# Nanobody recognition of a regulatory LuxR family protein

The target is a regulatory LuxR family protein from *Sedimentibacter*.

Target sequence: MFDKLKKILIPDKNNSEEVDEGQITGMREPDIDSERLERVSRLTPREYQLYLLLLEGYSLRECADRLNVKYPTANTHMTSMYKKLEIKTRAELIIKYRDIRNH

Starting nanobody, numbered sequentially along the chain: QVQLQESGGGLVQPGGSLRLSCAASGSTISSYTMGWYRQAPGKQRELVAAINSNGFTIYADSVKGRFTISRDNAKNTVYLQMNSLKPEDTAVYYCTAADFRRRKQYWGQGTQVTVSS

Predicted starting complex, target first:
């Protein structure tokens, strides 16, 4: 059904270097785990502080208080962070990013 | 183009430790996201750990608390410290480097880790 059409419609690197059966060689597109880590690398220090607090379960208002900023300022940081992480909701933040940490 | 060479694999008893190294050449890795994957015979390749340019990490659940990924950009090298090794950690371990400017991910040839009595 869709799986067969996806195989036909999804571009494949026909001229990519062949991968040895017993070894991993050559180049590939970055995987999703590397992509998520790259997105987190683009957060500013304030966006990262907010990211950690939201992942710990604080509300945005609680985050604003802990960061000593006004609520509209915290919301601006959250909106910028969500755009950089390519998410729209806090549920997506938790589902897709809770495994990424700075040590 | 980046070339990756793993080292530090070998035979170790359960409960033991190993430190894997991945030396990069051809380009500096300071801006890359680096990773370790492993593949055991008859199993799918799986992520073990990854670290981005700012030091943020992810770990597979099966290795959390036992393995630590780190990077030394001055030496153009990434490491995997493996403690409390178990027989199920036996695999070929591959180093990876992701260059997001070119959207390419490079792979090493792998190093064998065997955990057995």
């Amino acid at each position: 059904m869709f799986d067969k059409l996806k195989k036909i419609l999804i571009p494949d690197k026909n001229n990519s270097e062949e991968v040895d059966e017993g070894q991993i060689t050559g180049m590939r597109e970055p995987d999703i785990d590397s992509e998520r880590l790259e997105r987190v690398s683009r957060l500013t220090p304030r966006e990262y502080q907010l990211y950690l607090l939201l992942l710990e379960g604080y509300s945005l208002r609680e985050c604003a208080d802990r960061l000593n900023v006004k609520y509209p300022t915290a919301n601006t940081h959250m909106t910028s962070m969500y755009k950089k992480l390519e998410i729209k909701t806090r549920a997506e933040l938790i589902i897709k990013y809770r495994d990424i940490r700075n040590h | 183009q980046v070339q990756l060479q793993e080292s530090g694999g070998g035979l170790v008893q359960p409960g033991g430790s190993l430190r894997l190294s991945c030396a990069a050449s051809g380009s500096t890795i300071s801006s890359y996201t680096m990773g370790w994957y492993r593949q055991a015979p008859g199993k799918q390749r799986e992520l073990v750990a990854a670290i981005n340019s700012n030091g943020f990490t992810i770990y597979a659940d099966s290795v959390k608390g036992r393995f630590t990924i780190s990077r030394d950009n001055a030496k153009n090298t990434v490491y995997l410290q493996m403690n409390s090794l178990k027989p199920e950690d036996t695999a070929v371990y591959y180093c990876t480097a992701a260059d997001f400017r070119r959207r390419k991910q490079y792979w090493g040839q792998g190093t064998q880790v065997t955990v057995s009595s």

All structures and binding effects described here are computational predictions, not measurements.

## 1. Y106F

Y106F: predicted binding deteriorates relative to the starting nanobody, which serves as the reference until a variant improves on it. The mutation removes the hydroxyl from an aromatic side chain in the binder's CDR3 loop. Both tyrosine and phenylalanine rest against target M27, so the contacts do not explain the loss. Y106 is retained.

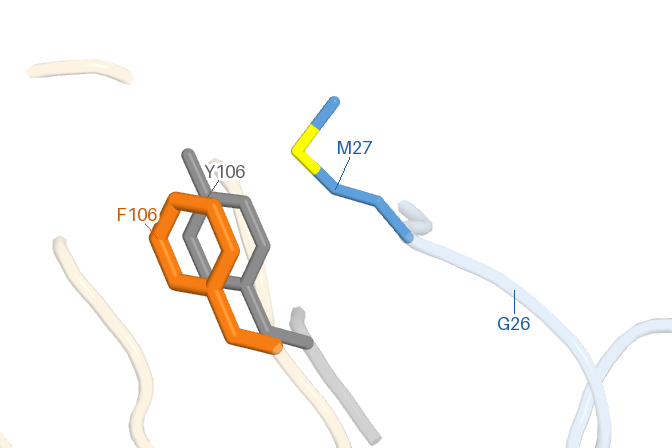
Y106F beside target G26 and M27, with the old side chain in gray, the new one in orange and target residues in blue. Only one of the repeated predictions is pictured each time, with dashes for its possible hydrogen bonds; the text goes by what most predictions agree on, which may be fewer bonds.

## 2. T33Y/G55Y

Variant T33Y/G55Y, evaluated against the target, shows a large loss in predicted affinity. In the reference, T33 of CDR1 lies against S34 and L37 on a target helix, while G55 of CDR2 only grazes target R101, N102 and H103. The variant yields no reliable bound structure. Crowding by either new ring is plausible, but the two effects cannot be separated here, and neither mutation is kept.

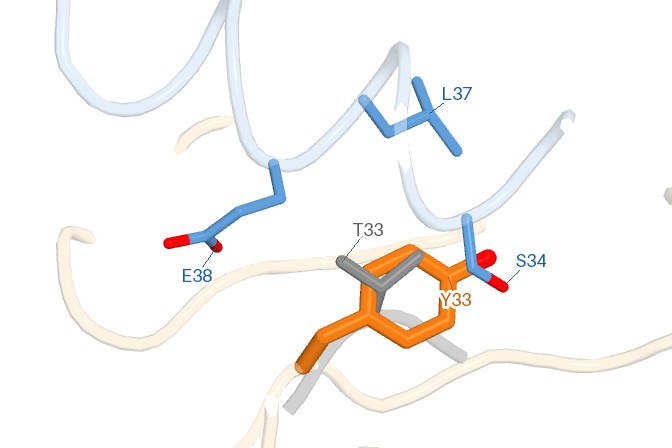
T33Y with target S34, L37 and E38.

## 3. F100N

The F100N variant, modelled with the target, appears to be a much weaker binder. The ring of F100, in CDR3, spans target P30, S34, E35 and E38, where a loop leads into a helix. With asparagine in its place, the complex cannot be modelled with confidence. A small polar amide probably cannot replace the broad nonpolar face of the ring, and F100 stays.

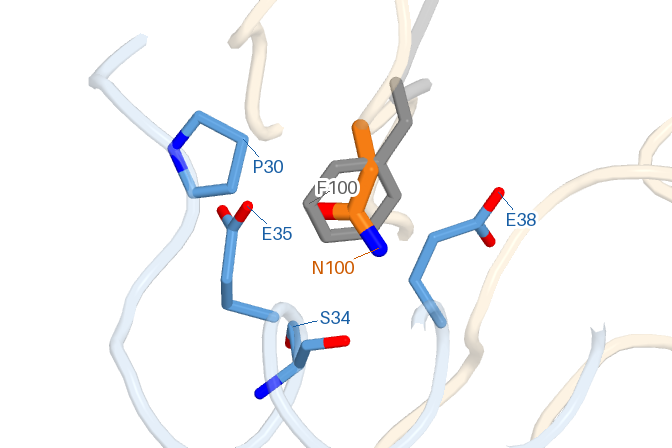
F100N with target P30, S34, E35 and E38.

## 4. A50Y

The binder bearing A50Y is predicted to underperform the reference. A50, in CDR2, hardly reaches target L37, whereas tyrosine presses against both S34 and L37. Meanwhile, binder T33 loses target L37, binder I58 loses target D99, and binder N54 gives up its hydrogen bond to the backbone of target S41. The ring seems to win its contacts at its neighbours' expense, so alanine is kept.

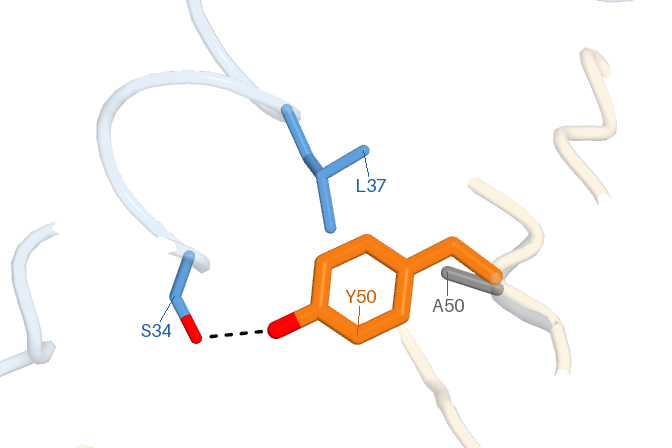
A50Y with target S34 and L37.

## 5. F56P/K104H

F56P/K104H: predicted binding falls far below that of the reference. F56 of CDR2 normally contacts target V40 and Y48 and the loop residues I100, R101 and N102, while K104 of CDR3 touches target M27. No dependable binding geometry emerges for the variant. Proline removes a large hydrophobic side chain and constrains the backbone, which could be costly, but the histidine may also contribute. Both mutations are dropped.

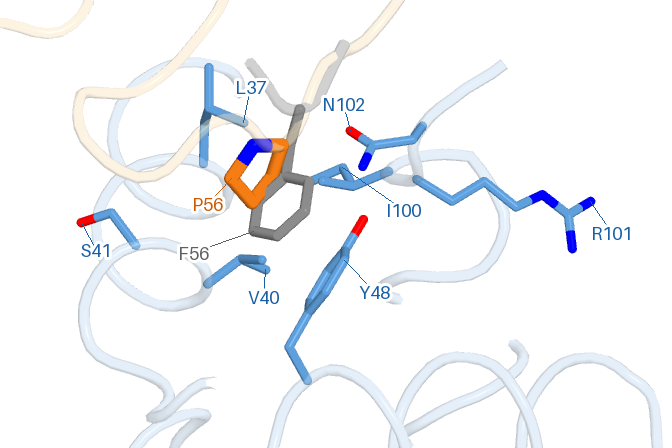
F56P with target V40, Y48, I100, R101 and N102.

## 6. N52G/A98M

Variant N52G/A98M suffers a large loss in computed affinity. N52 of CDR2 lies against target L37 and hydrogen-bonds to its backbone, and A98 of CDR3 sits just within reach of target P30 and S34. The variant has no well-defined placement on the target. Glycine removes a hydrogen-bonding side chain and methionine adds bulk near the helix; either could be responsible. The reference stands.

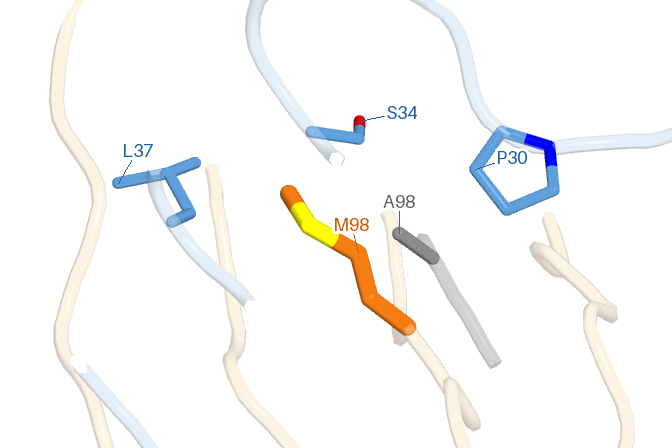
A98M with target P30, S34 and L37.

## 7. F56M

Modelled in the complex, the F56M variant seems about as strong a binder as the reference. Methionine preserves the CDR2 contacts with target V40 and Y48 but loses those with I100, R101 and N102. This suggests that position 56 does not require an aromatic ring and accepts a flexible hydrophobic chain. With no clear gain, F56M is not adopted.

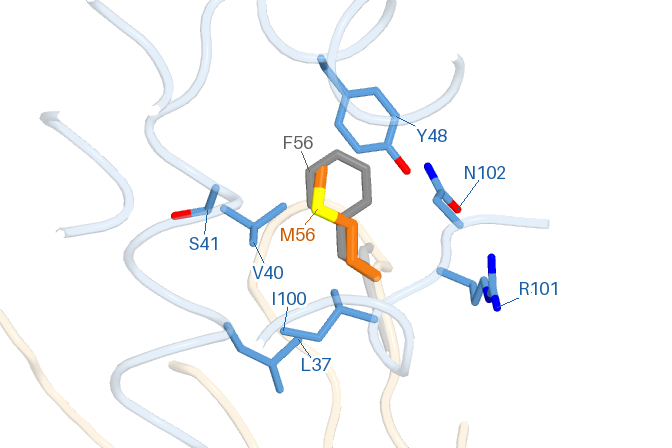
F56M with target V40, Y48, I100, R101 and N102.

## 8. S31D/F56I

The binder bearing S31D/F56I is predicted to outperform the reference. Position 31, in CDR1, makes no persistent target contact as either serine or aspartate. I56 keeps target Y48, I100 and R101 but lets go of V40 and N102. Nearby, binder N52 gains contact with target S41, while binder T57 loses its backbone hydrogen bond with target R101.

The compact, branched isoleucine may fit this surface better, although an indirect effect of the aspartate cannot be excluded. Both mutations enter the new reference.

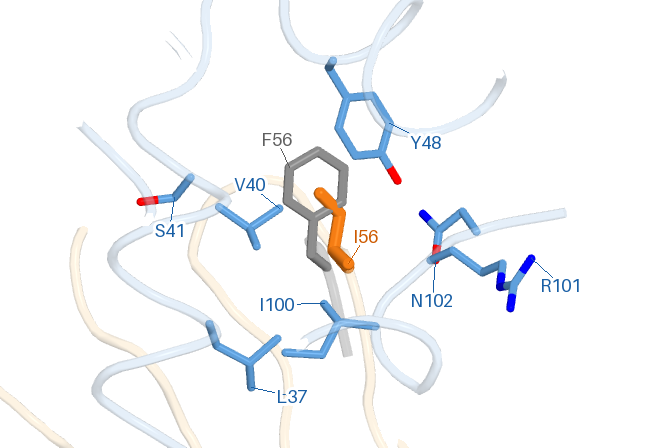
F56I with target V40, Y48, I100, R101 and N102.

## 9. R103N

R103N: binding is predicted to weaken relative to the reference. R103 of CDR3 forms salt bridges with target E29 and E35, whereas the shorter, neutral asparagine only skims target R28, E29 and P30. Binder I56 also loses contact with target I100. The likely cause is the removal of a long, positive side chain from an acidic patch, and R103 is retained.

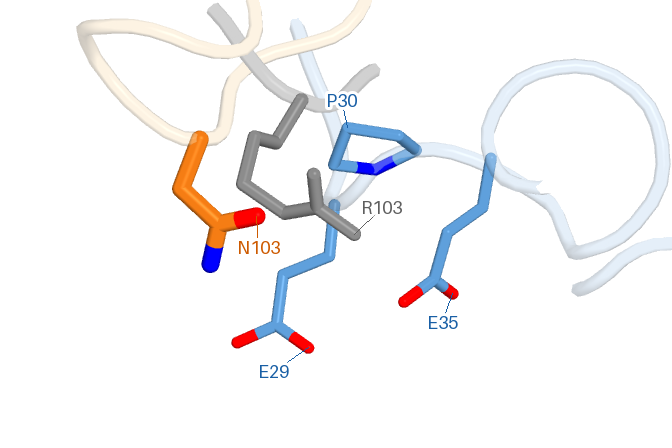
R103N with target E29, P30 and E35.

## 10. F100Y

Variant F100Y shows a steep drop in predicted affinity. Tyrosine hydrogen-bonds to target E35 and contacts E35, E38 and R42, but leaves P30 and S34. The binder shifts on the target, separating binder T33 from target S34 and binder I56 from target I100 and R101.

The added hydroxyl appears incompatible with the original seating of the ring. Together with F100N, this points to a preference for a wholly nonpolar ring, and F100 remains.

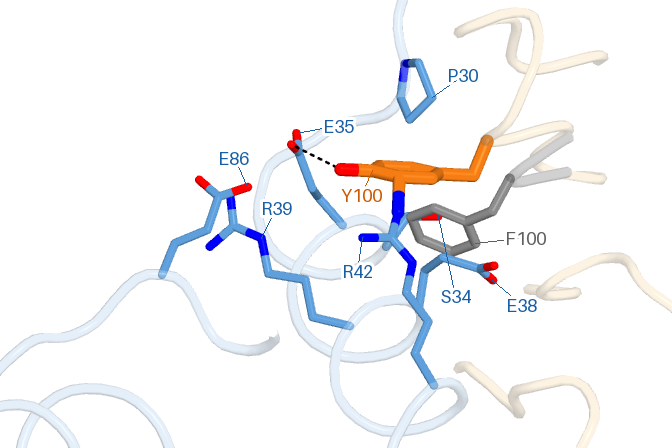
F100Y with target P30, S34, E35, E38 and R42.

## 11. T33Y

The T33Y variant, modelled on the current reference, is apparently a far weaker binder. Threonine fits against target S34 and L37, but with tyrosine no credible complex is obtained. The mutation is now isolated from G55Y and is damaging by itself, probably because CDR1 lies too close to the helix to admit a large ring. It is discarded.

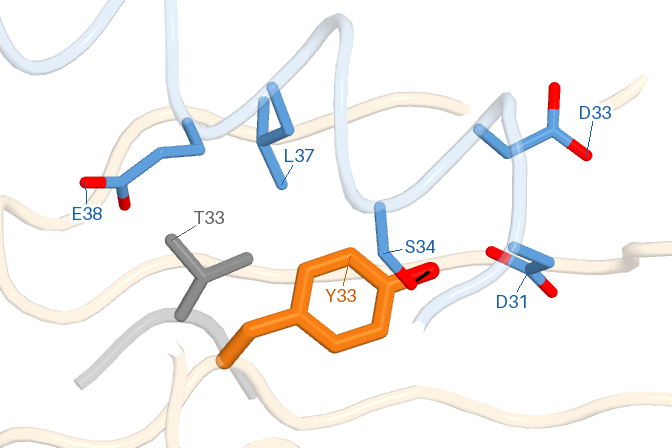
T33Y with target D33, S34, L37 and E38.

## 12. A98N

The binder bearing A98N surpasses the reference in predicted binding. Where alanine makes only marginal contact with target P30 and S34, asparagine hydrogen-bonds to S34. Binder T33 gains a hydrogen bond to target E38, and binder Q105 gains contact with target R28. In exchange, binder R103 loses its salt bridge to target E29, and Q105 its hydrogen bond to the backbone of target D31.

A short amide seems well sized to reach the target serine without crowding it. A98N is carried forward.

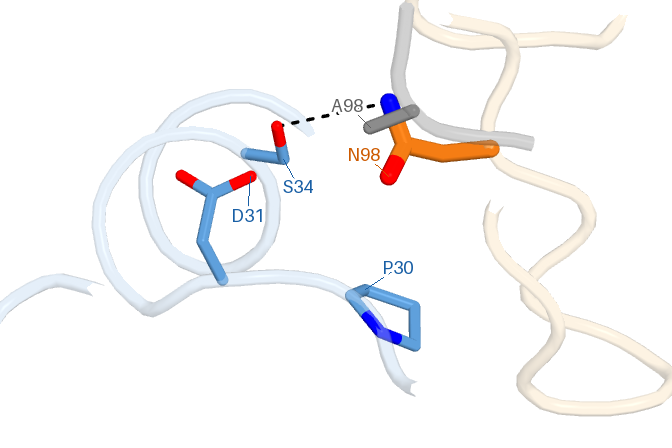
A98N with target P30, D31 and S34.

## 13. T33V

T33V: predicted binding improves over the reference. Valine has nearly the shape of threonine, with a methyl group replacing the hydroxyl. It gives up the hydrogen bond to target E38 but lies against S34, L37 and E38. Binder N98 gains contact with target P30, while binder K104 loses target M27.

Set beside T33Y, the result suggests that small size and a nonpolar surface next to the target leucine matter more than the hydrogen bond. V33 joins the reference.

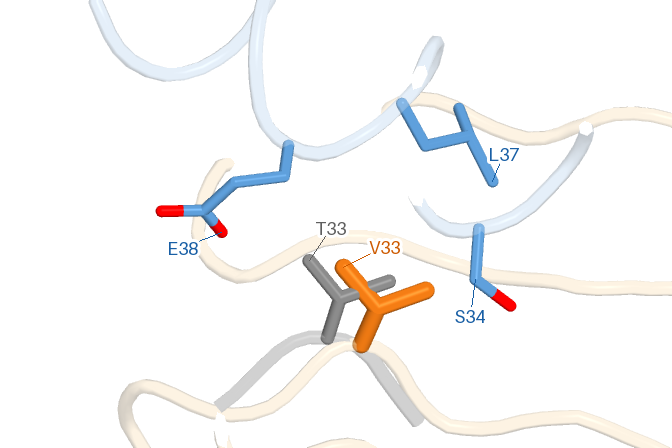
T33V with target S34, L37 and E38.

## 14. N98R

Variant N98R incurs a large loss in modelled affinity. Arginine gives up the hydrogen bond to target S34 and the contact with P30, instead lying against D31 and S34 and bonding to the D31 backbone. The binder moves, and although its I56 regains target I100, its G55 loses a backbone hydrogen bond to target N102. Binder F100 also leaves target P30, and the salt bridge from binder R103 to target E35 breaks.

Arginine is probably too long for this site, even with acidic residues nearby. N98 is kept.

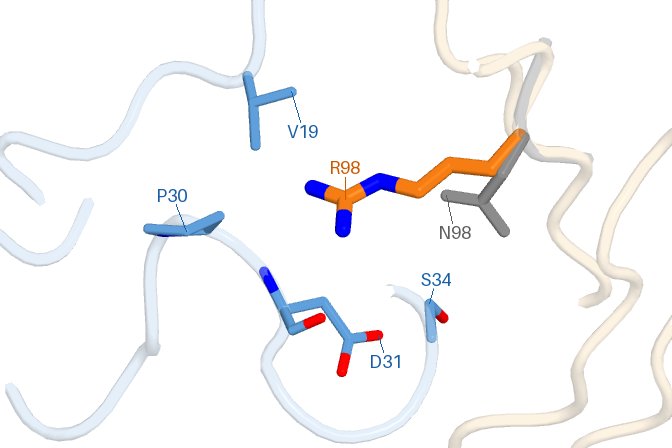
N98R with target P30, D31 and S34.

## 15. I58K

In the modelled complex, the I58K variant is seemingly a stronger binder. I58 of CDR2 contacts target D33, L37 and I100. Lysine loses L37, keeps the others, reaches target D99 and forms a salt bridge with D33. Neighbouring binder I56 also recovers contact with target V40 and R101 and engages I100.

Lysine plausibly suits this mixed surface because its hydrocarbon stem preserves packing while its charged tip complements the aspartates. The variant becomes the reference.

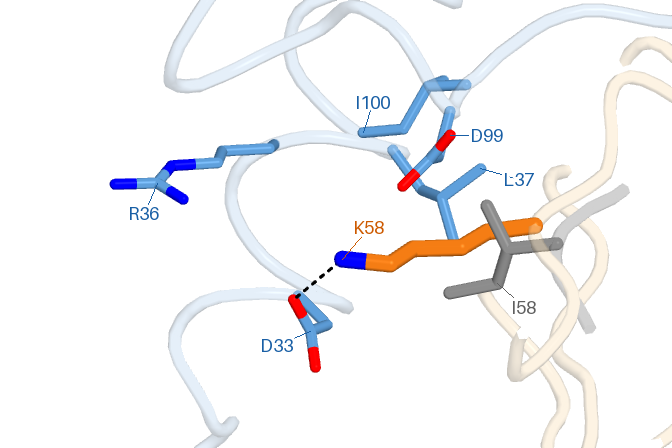
I58K with target D33, L37, D99 and I100.

## 16. I56P

The binder bearing I56P is predicted to fall well short of the reference. Isoleucine sits against target V40, Y48, I100 and R101, whereas proline merely brushes L37, V40, R101 and N102. The binder shifts, and its G55 loses the backbone hydrogen bond to target N102.

Phenylalanine, methionine and isoleucine all reach target Y48. Proline does not, and its rigidity may also distort CDR2, a reading consistent with F56P/K104H. I56 stays.

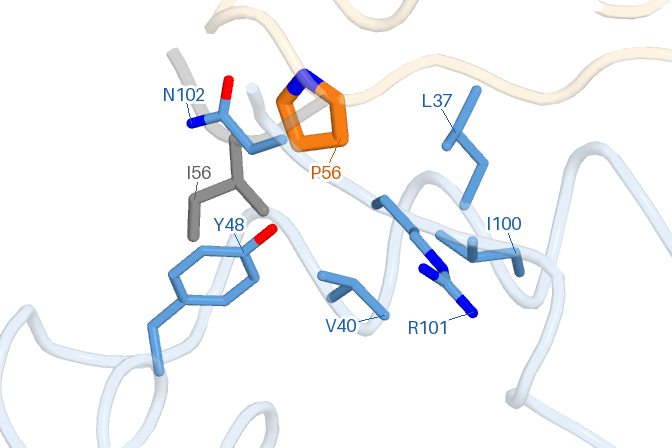
I56P with target V40, Y48, I100, R101 and N102.

## 17. S53R

S53R: predicted binding holds roughly steady against the reference. Serine in this CDR2 position scarcely meets target S41. Arginine makes fuller contact with it but forms no salt bridge. The site appears to have room for a long side chain without rewarding it, and S53 is retained.

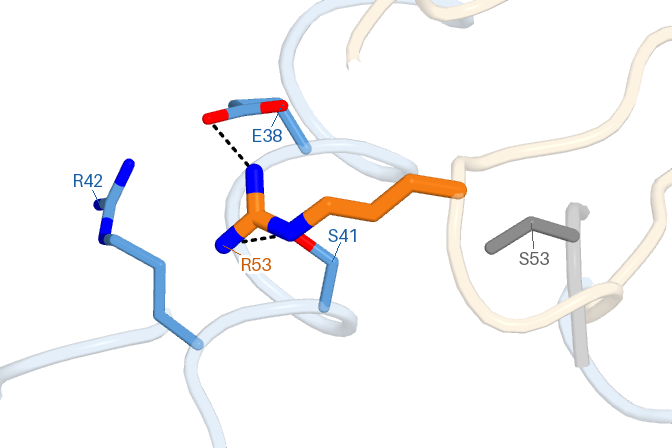
S53R with target E38, S41 and R42.

## 18. N54L/Q105R

Variant N54L/Q105R shows a loss in predicted affinity. In CDR2, leucine still touches target S41 but cannot reproduce the asparagine's hydrogen bond to its backbone. In CDR3, R105 preserves the backbone-to-backbone bond with target R28 and trades the glutamine's hydrogen bond to target D31 for a salt bridge and close contact. It also loses the packing against target R28 and P30.

The salt bridge apparently does not cover these losses, though the cost cannot be assigned to either mutation. Neither is kept.

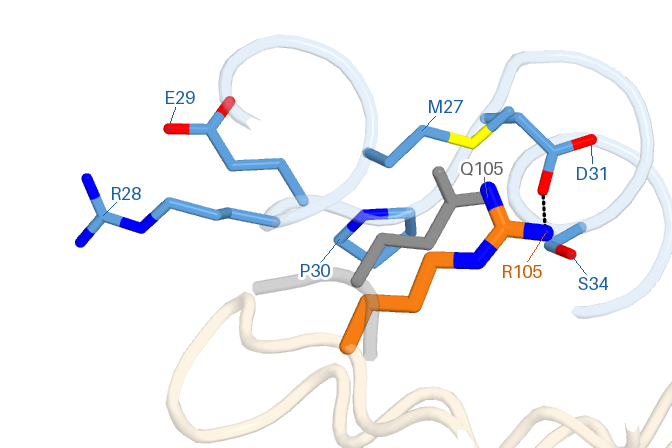
Q105R with target R28, P30 and D31.

## 19. G55S

The G55S variant, modelled with the target, appears no different as a binder. Glycine and serine both hydrogen-bond to target N102 through the CDR2 backbone. Because this interaction needs no side chain, a small addition is presumably tolerated without benefit. The reference is unchanged.

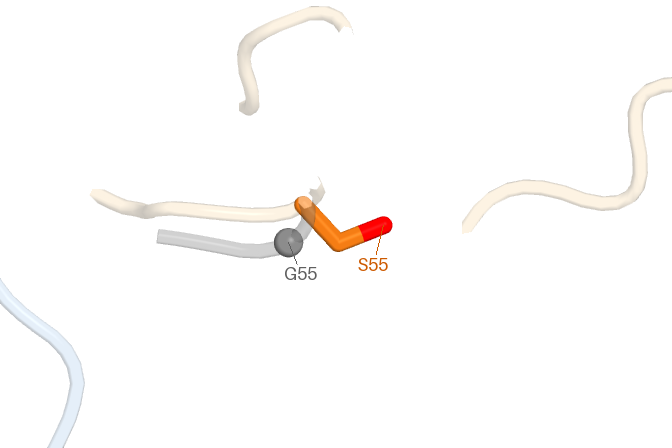
G55S, with no target residue close enough to be drawn.

## The resulting design

The best design is the reference reached in variant 15, carrying S31D/T33V/F56I/I58K/A98N. It is predicted to bind far better than the starting nanobody, and its interface is modelled with confidence.

Final sequence: QVQLQESGGGLVQPGGSLRLSCAASGSTISDYVMGWYRQAPGKQRELVAAINSNGITKYADSVKGRFTISRDNAKNTVYLQMNSLKPEDTAVYYCTANDFRRRKQYWGQGTQVTVSS

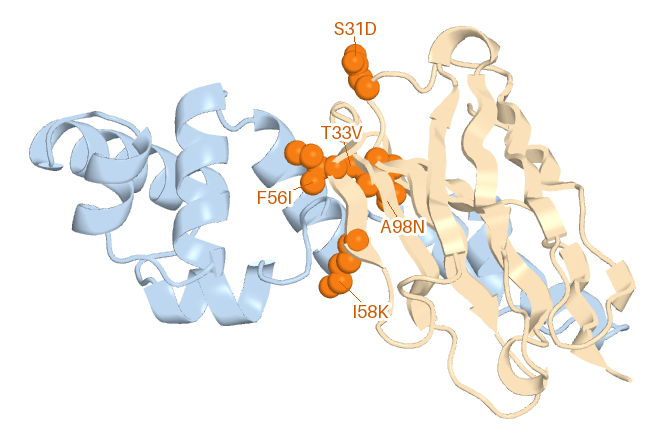
The whole final complex, with the target in pale blue, the binder in pale orange and the side chains that differ from the start as orange spheres.

## What the target asks of a binder

Along the target's helical surface from S34 to S41, the predictions favor closely matched shapes. The binder does best with a small nonpolar valine at 33, a short hydrogen-bonding asparagine at 98, and phenylalanine at 100 spanning target P30, S34, E35 and E38. Binder N52 and N54 bond to the target backbone and are reasonable to preserve, although each was changed only alongside another mutation.

At target V40, Y48 and the I100–N102 loop, the predictions favor a substantial hydrophobic side chain at binder position 56. Phenylalanine and methionine perform similarly, and isoleucine appears in the best design, though its contribution is not separated from that of S31D.

Positive charge is favored where it reaches an acidic partner without displacing the binder, as binder K58 does at target D33 and binder R103 at target E35. Binder Q105 and framework Y37 hydrogen-bond to target D31, and framework K64 pairs with target D99. Binder Y106 is preferred to phenylalanine for reasons the contacts leave open, while S53R and G55S make little difference.

The predictions disfavor tyrosine at binder positions 33, 50 and 100, arginine at 98, proline at 56, and asparagine at 100 or 103. Across these variants, a new hydrogen bond or contact is a poor trade when it unseats the interactions around it.